Interviewer: We start with a 63-residue minibinder against an acyl-CoA dehydrogenase C-terminal domain-containing protein from Cyanophyceae.

The target is: MRFYLPSNSRDSDVAFVRSAQAIHNSDRLNVLNHSFFAIGCAQAGLDILKTTAQTKSYLTIAPALESLTQELSDCRSKIYVAQQQRESFEEKLRLRGWAVNIANRCAQAAVTVSSGAANSKYHPAQRVYREALVFTVSGQTTAVMMATLDRLTRKEDFSPS

The starting binder is: MLYFISAGILLMESFKPNKEQVESIKKDALELVELLAEDEEEKEELIKEVEEFIKKLKKKAKK

This is the structural model for those sequences.
């Protein structure tokens, strides 16, 4: 025996863990940050829907507001759980893709209810929309890109094997 | 105004970040400011918003 033989060592496991851990630490922090930011952006979009519904088009806006609010609540709850527990990187990546998707849909809804006023860079809906665009491209990795594209092209009956 | 951190602050009130997480959050938020700001005056204002947010986060990290 020339050197130490680590007790209970699984050399392939150790090498794999070190390499994956270094990559995952940076990606893991970035994924959580973007999920939180996207949720904040989504809520800002919903606040615009809420404000608009108080002055016009309540019956038209309310179903969308209720649906998006419930979905955002569900997504936020799962992000809280993933933050507090040791969820897989794949699950955290799925949640980030979901959060960004909600943020973009809420931003588009906010623009929709604001109509032509949203073409002004001073309008809150345009700012929310620009923030959602930034989340789509910022912190882009191959894994993040694939998750985003998968969400955008998802089909109800799609069942890959 | 940075919408993405306003509601995010509420989300993070039960979150006690460590020092590494706070610095990571700050770095990511500042990168987003670079992409959002249209001129230097707006950039400076948005950076101040990020710095105020980070101060709140650091207080939570000590508790």
């Amino acid at each position: 025996m020339r050197f130490y033989l680590p007790s209970n060592s699984r050399d392939s496991d150790v090498a794999f863990v070190r390499s994956a851990q270094a990559i995952h630490n940076s990606d893991r922090l970035n994924v959580l940050n973007h999920s939180f930011f996207a949720i904040g952006c989504a809520q800002a979009g919903l606040d615009i829907l809420k404000t608009t519904a108080q002055t016009k088009s309540y019956l038209t806006i309310a179903p969308a507001l209720e649906s998006l609010t419930q979905e955002l609540s569900d997504c936020r709850s799962k992000i809280y759980v993933a933050q507090q527990q040791r969820e897989s990187f794949e699950e955290k990546l799925r949640l980030r893709g979901w959060a960004v998707n909600i943020a973009n849909r809420c931003a588009q809804a906010a623009v929709t209810v604001s109509s032509g006023a949203a073409n002004s860079k001073y309008h809150p809906a345009q700012r929310v929309y620009r923030e959602a665009l930034v989340f789509t491209v910022s912190g882009q990795t191959t894994a993040v890109m694939m998750a985003t594209l998968d969400r955008l092209t998802r089909k109800e009956d799609f069942s890959p094997s | 105004m940075l919408y993405f951190i306003s509601a995010g602050i509420l989300l993070m009130e039960s979150f006690k970040p460590n020092k590494e997480q706070v610095e990571s959050i700050k770095k990511d938020a500042l990168e987003l400011v670079e992409l959002l700001a249209e001129d230097e005056e707006e950039k400076e204002e948005l950076i101040k918003e990020v710095e105020e947010f980070i101060k709140k986060l650091k207080k939570k990290a000590k508790k």

How does it sit?

Designer: The binder's first helix lies across the target's F36, F37 and G40, reaching E131 at one end and Y80 at the other. Its second helix runs from target L29 and N33 to V134 and S138, and acidic side chains further along meet target K121, R127 and R130. All structures and binding outcomes here are computed, and none has been measured. Each variant is built on the best design so far, the baseline, and its swaps carry forward only if it does better.

Interviewer: Would A7G+L10E strengthen the binder's grip?

Designer: Yes, the predicted grip strengthens, making this the baseline. Binder L10 only grazes target Y80, whereas E10 hydrogen-bonds to it, rests against F36 and forms a salt bridge with R76. Binder S14 also gains a hydrogen bond to Y80, while G7 gives up alanine's packing on target G40 and Q43. Pairing an acid with arginine plausibly helps, though the swaps aren't separated.

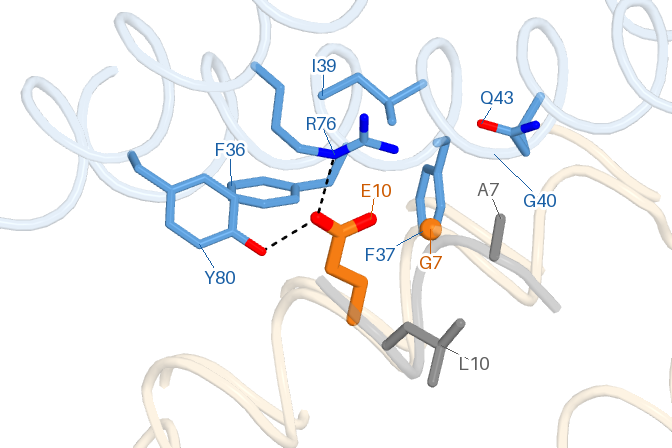
L10E and A7G near target F36, G40, R76 and Y80, with old side chains gray, new ones orange and target residues blue. The close-ups each come from a single predicted structure, whose polar contacts are dashed; only those that persist from model to model count as bonds in the text.

Interviewer: Gain, loss or no change from S6V+E10D+L36A?

Designer: A large predicted loss. Aspartate keeps the charge at binder position 10 but is a carbon shorter, and its steady contacts vanish. Alanine at 36 gives up leucine's packing on target R130, E131 and V134, and V6 loses serine's faint touch on G40. Either shortened side chain could be responsible.

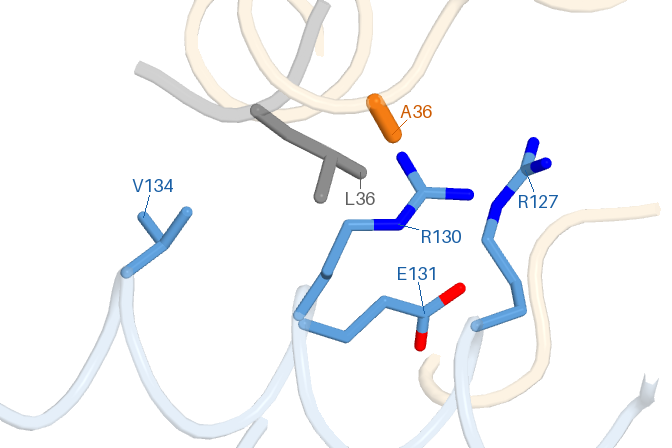
L36A beside target R127, R130, E131 and V134.

Interviewer: True or false: G8Q+I25Q binds less tightly than the baseline.

Designer: True, as modelled. Binder Q8 reaches target F36, and Q25 keeps isoleucine's contact with F37 while adding N33. But binder E10 now sits near target D47, a like charge, and binder Y3 loses its packing on E131. The first helix may be shifting to accommodate glutamine.

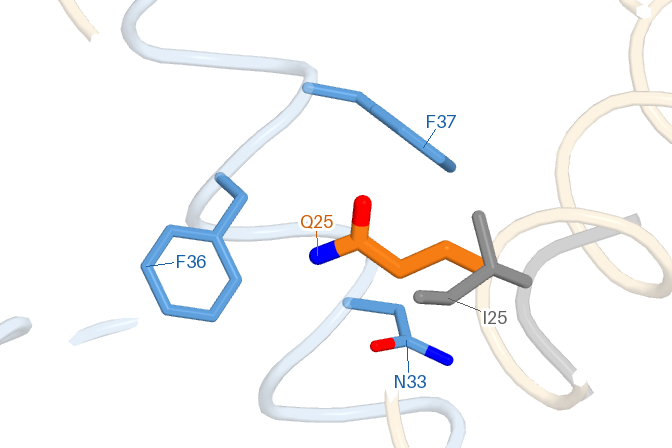
I25Q beside target N33, F36 and F37.

Interviewer: With S6G+L11A+L36E, would the binder hold on more firmly?

Designer: No, far less firmly in the prediction. Binder E36 makes salt bridges with target R127 and R130 but loses leucine's packing on E131 and V134. A11 comes off target F36, and G6 has no steady contact. The new charge pairs apparently can't make up for what the three swaps remove.

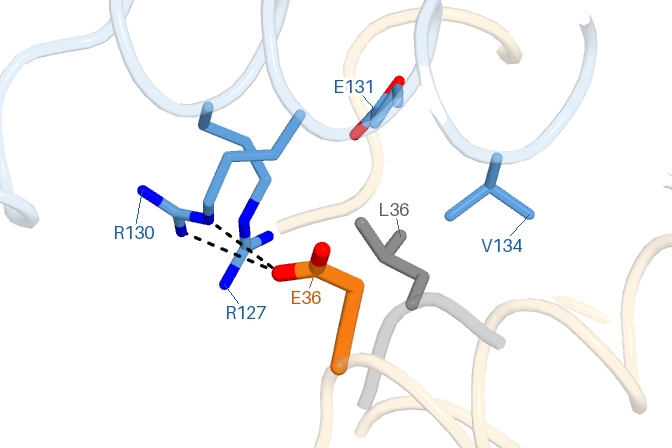
L36E beside target R127, R130, E131 and V134.

Interviewer: Is F4V predicted to be the better binder?

Designer: No, it's predicted to be much worse. Valine still touches target F37, E131 and F135, even adding C41, but binder S14, L35 and L36 each lose a contact. I infer that a small branched side chain can't fill the space by the target's aromatic rings as phenylalanine does.

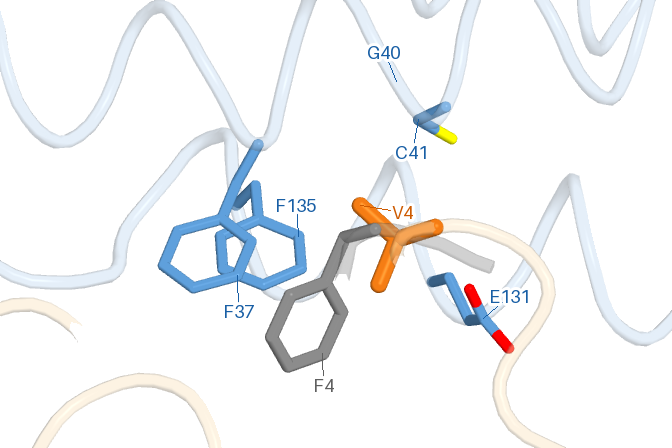
F4V among target F37, C41, E131 and F135.

Interviewer: Would L32E tighten the grip?

Designer: No, the computed grip weakens. Like leucine, binder E32 lies against target F37, V134 and F135, and it adds hydrogen bonds to H34 and S138. Those probably don't repay the cost of stripping water from a charge on such a nonpolar patch.

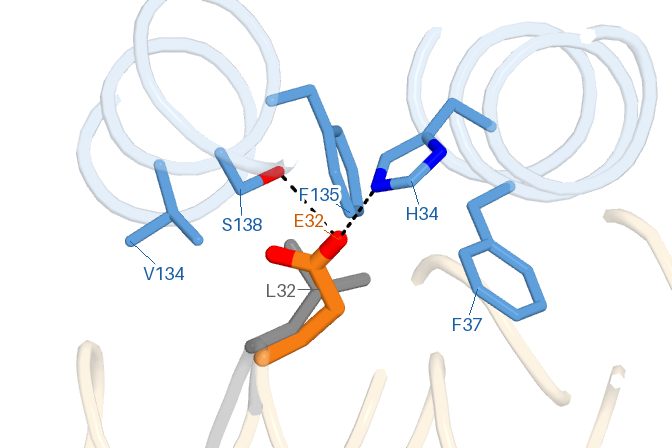
L32E among target H34, F37, V134, F135 and S138.

Interviewer: Gain, loss or no change from L35K?

Designer: A predicted loss. Binder L35 rests on target V134 and S138; lysine keeps V134 and hydrogen-bonds to S138 instead. Binder S14 also lets go of target Y80. Leucine's compact, nonpolar shape may suit this spot better than a flexible charged chain.

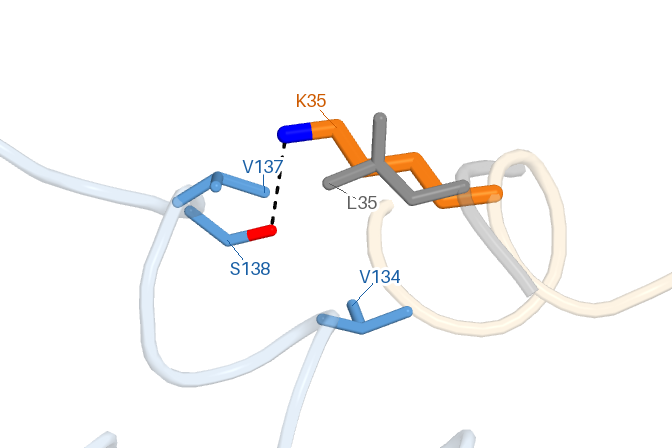
L35K beside target V134, V137 and S138.

Interviewer: True or false: M1P+Q21E+L46M binds less tightly.

Designer: False; it's predicted to bind more tightly, and all three swaps join the baseline. Binder P1 keeps the backbone hydrogen bond to target R127, E21 still sits on target L29, and M46, like the leucine, just brushes R127. A few contacts elsewhere disappear, so the contacts don't explain the gain.

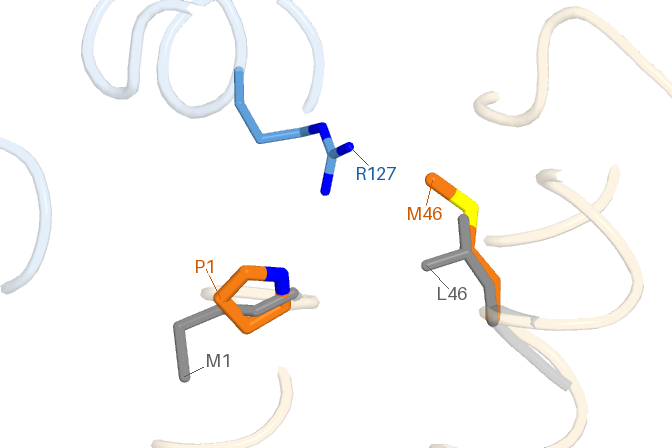
M1P and L46M near target R127.

Interviewer: Would S6N+E38F make it hold more firmly?

Designer: No, the modelled hold is about the same, so the baseline stays. Binder N6 skims target G40 as serine does. F38 keeps glutamate's packing on target R130 without the salt bridge, which suggests that bridge is dispensable, although new packing by binder Y3 and E10 may compensate.

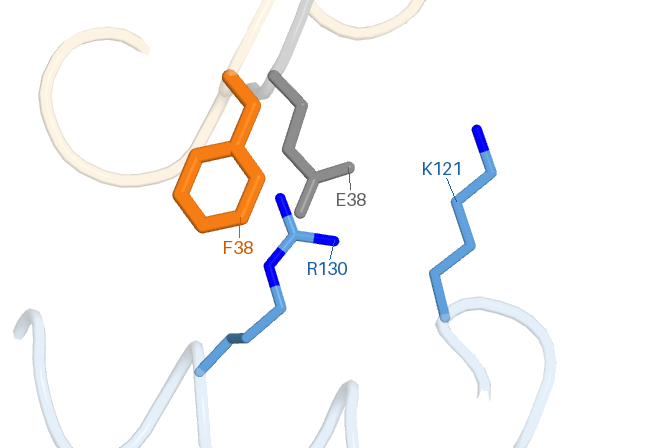
E38F beside target K121 and R130.

Interviewer: Does L11A+L32K come out as the better binder?

Designer: No, it's predicted worse. Binder A11 keeps target F36 but trades N33 for Y80. K32 retains leucine's neighbours and hydrogen-bonds to target H34, while binder D28 loses its hydrogen bond to N33. As with glutamate, a charge at 32 seems ill-suited to the nonpolar patch, though the alanine may contribute.

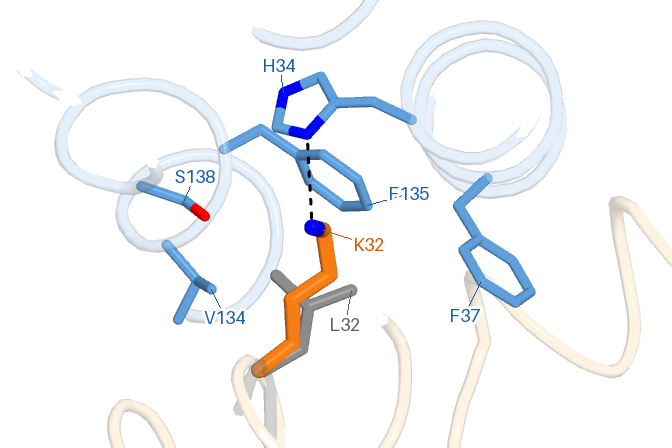
L32K among target H34, F37, V134 and F135.

Interviewer: Would I25T+L35M strengthen binding?

Designer: No, predicted binding weakens. Binder T25 settles onto target F37, which isoleucine only skims in this baseline, and M35 adds V137 to leucine's V134 and S138. The added contacts don't account for the decline. Methionine's flexibility or threonine's polarity might.

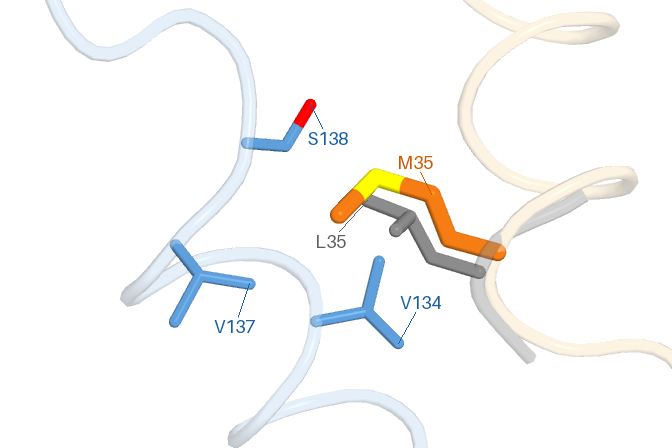
L35M beside target V134, V137 and S138.

Interviewer: Gain, loss or no change from L32F+L36H?

Designer: A computed loss. Binder F32 keeps target V134 and F135 but loses F37, while H36 retains leucine's contacts. Binder P1 and E42 both lose their bonds to target R127. Being nonpolar may not be enough at 32 if the shape differs, but histidine could also be the cause.

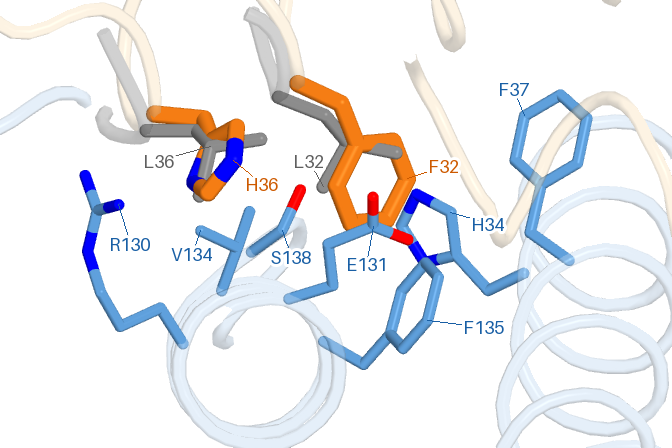
L36H and L32F near target F37, R130, E131, V134 and F135.

Interviewer: True or false: S6K+E10K binds less tightly.

Designer: True, by prediction. Neither lysine finds a steady partner. At binder position 10, the salt bridge to target R76, the hydrogen bond to Y80 and the packing on F36 all go. Repulsion from the arginine is a likely reason, though K6 also loses a light touch on G40.

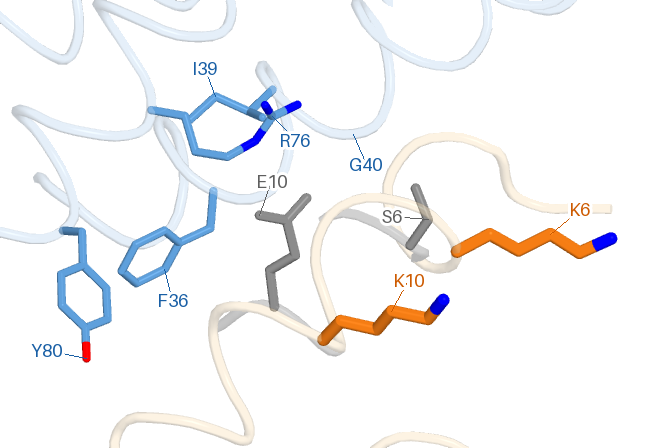
E10K and S6K near target F36, G40, R76 and Y80.

Interviewer: With L2F+G8A, would it hold more firmly?

Designer: No, the predicted hold is far weaker. Binder F2, like leucine, scarcely meets target R127 and E131. A8 presses on target F37, which glycine only grazes, and binder L35 loses S138. The contacts hardly explain so large a drop. Since the Q8 variant also declines, there may be no room for a side chain at 8, but neither swap is isolated.

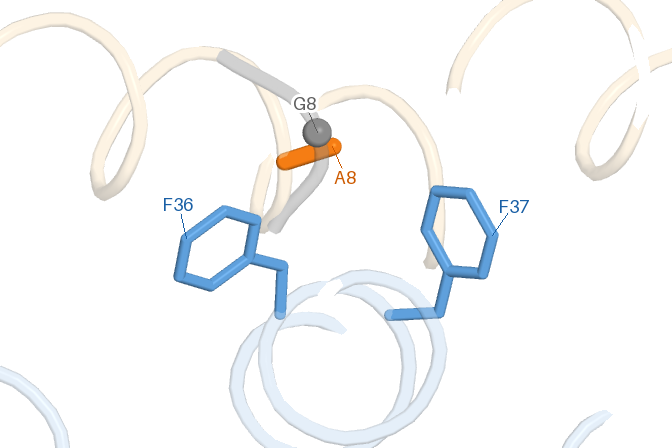
G8A beside target F36 and F37.

Interviewer: Is F4W+L35F+L36I predicted to be the better binder?

Designer: No, much worse in the model. Binder W4 keeps target F37 and F135 but loses both packing and a backbone hydrogen bond to E131. F35 loses S138, and I36 moves off R130 toward F135 and R127. Binder Y3 loses its backbone bond to E131 too. The bulkier rings may be displacing the binder, despite new salt bridges elsewhere.

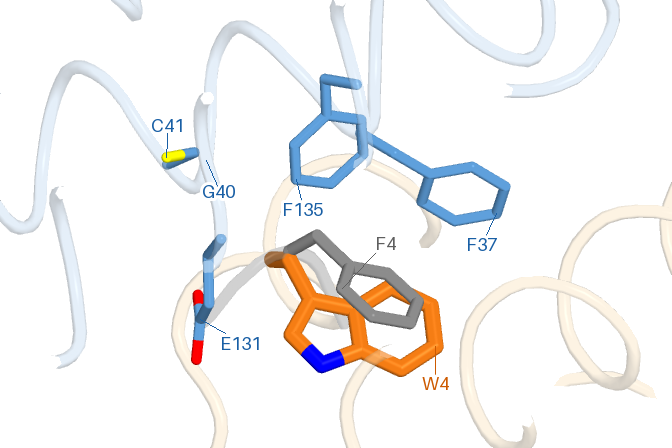
F4W among target F37, C41, E131 and F135.

Interviewer: Would M12A strengthen the grip?

Designer: Yes, predicted binding strengthens, and this becomes the baseline. In this pose, neither methionine nor alanine at 12 touches the target steadily, but the neighbours gain: binder E10 packs against target R76, binder L11 reaches target L32, and binder S14 regains its hydrogen bond to Y80. Small, helix-favoring alanine may let the first helix settle better.

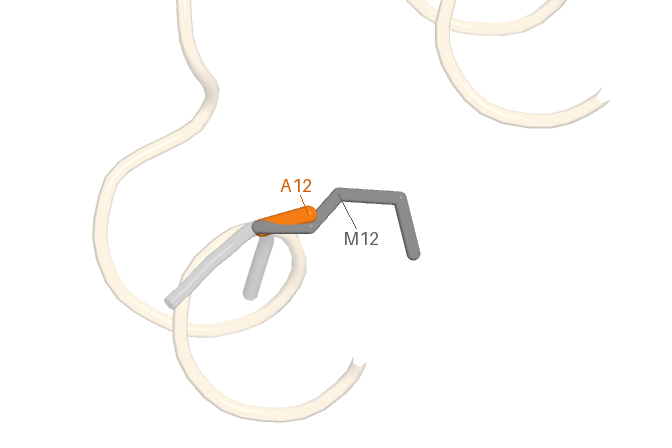
M12A, with no target residue close enough to be drawn.

Interviewer: Gain, loss or no change from L2G+E31N+E42Y?

Designer: A predicted loss. Binder Y42 replaces glutamate's salt bridge to target R127 with a hydrogen bond and packing. G2 and N31 shed faint contacts, and binder P1 and Y3 lose their backbone bonds to target R127 and E131. A looser N-terminus or the missing charge pair could explain it.

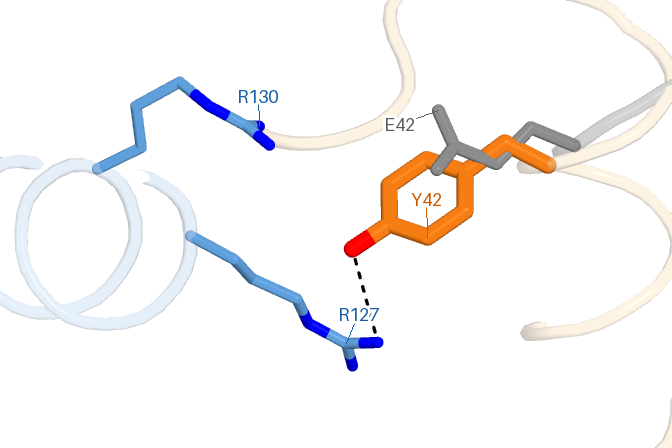
E42Y near target R127 and R130, with the old binder laid onto the new pose.

Interviewer: True or false: E10K+F15H binds less tightly.

Designer: True, far less tightly as modelled. Binder K10 again forfeits target R76 and F36, and merely brushes Y80. H15 keeps target Q83 but loses phenylalanine's packing on F36 and Y80, and binder S14 loses its hydrogen bond. Together the swaps seem to loosen this whole end of the helix.

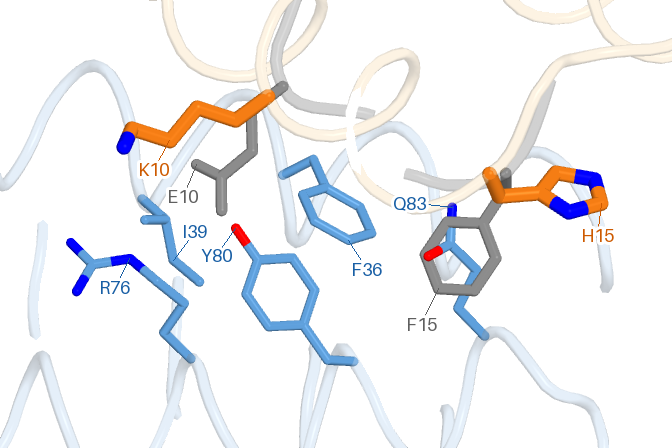
E10K and F15H near target F36, R76, Y80 and Q83.

Interviewer: Which design is best overall?

Designer: The one carrying M1P+A7G+L10E+M12A+Q21E+L46M, predicted to bind far better than the start, with a confidently modelled interface.

Its sequence is: PLYFISGGIELAESFKPNKEEVESIKKDALELVELLAEDEEEKEEMIKEVEEFIKKLKKKAKK

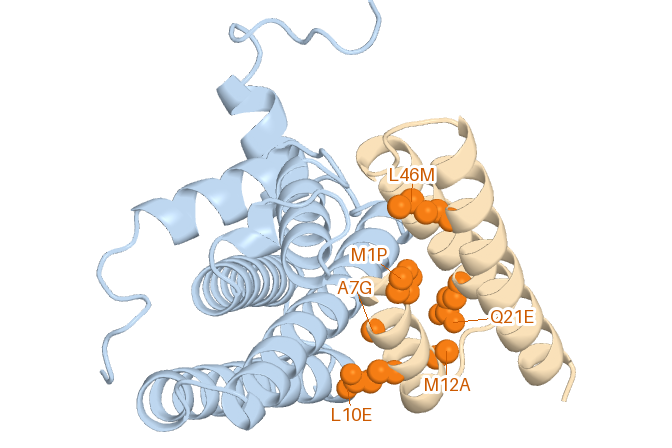
The final complex, with the target pale blue, the binder pale orange and side chains that differ from the start as orange spheres.

Interviewer: What does this target want from a binder?

Designer: The predictions favor well-fitted nonpolar side chains over the target's F37, V134 and F135 region: phenylalanine at binder position 4 and leucines at 32, 35 and 36. Single swaps support 4, 32 and 35, while the case for 36 rests on combined ones. Binder Y3 and F4 also tie the backbone to target E131.

Around target F36, R76 and Y80, they favor glutamate at binder position 10, with its reach and negative charge, supported by L11, S14 and F15. Small residues nearby seem to suit: alanine at 12 and, less certainly, glycine at 8. Binder D28 hydrogen-bonds to target N30 and N33, and E42 pairs with R127, while position 38 looks more tolerant.

They argue against charges on the nonpolar patch, lysine or aspartate at 10, and resizing the side chain at 4. An added hydrogen bond or salt bridge is a poor trade when it disturbs a snug fit.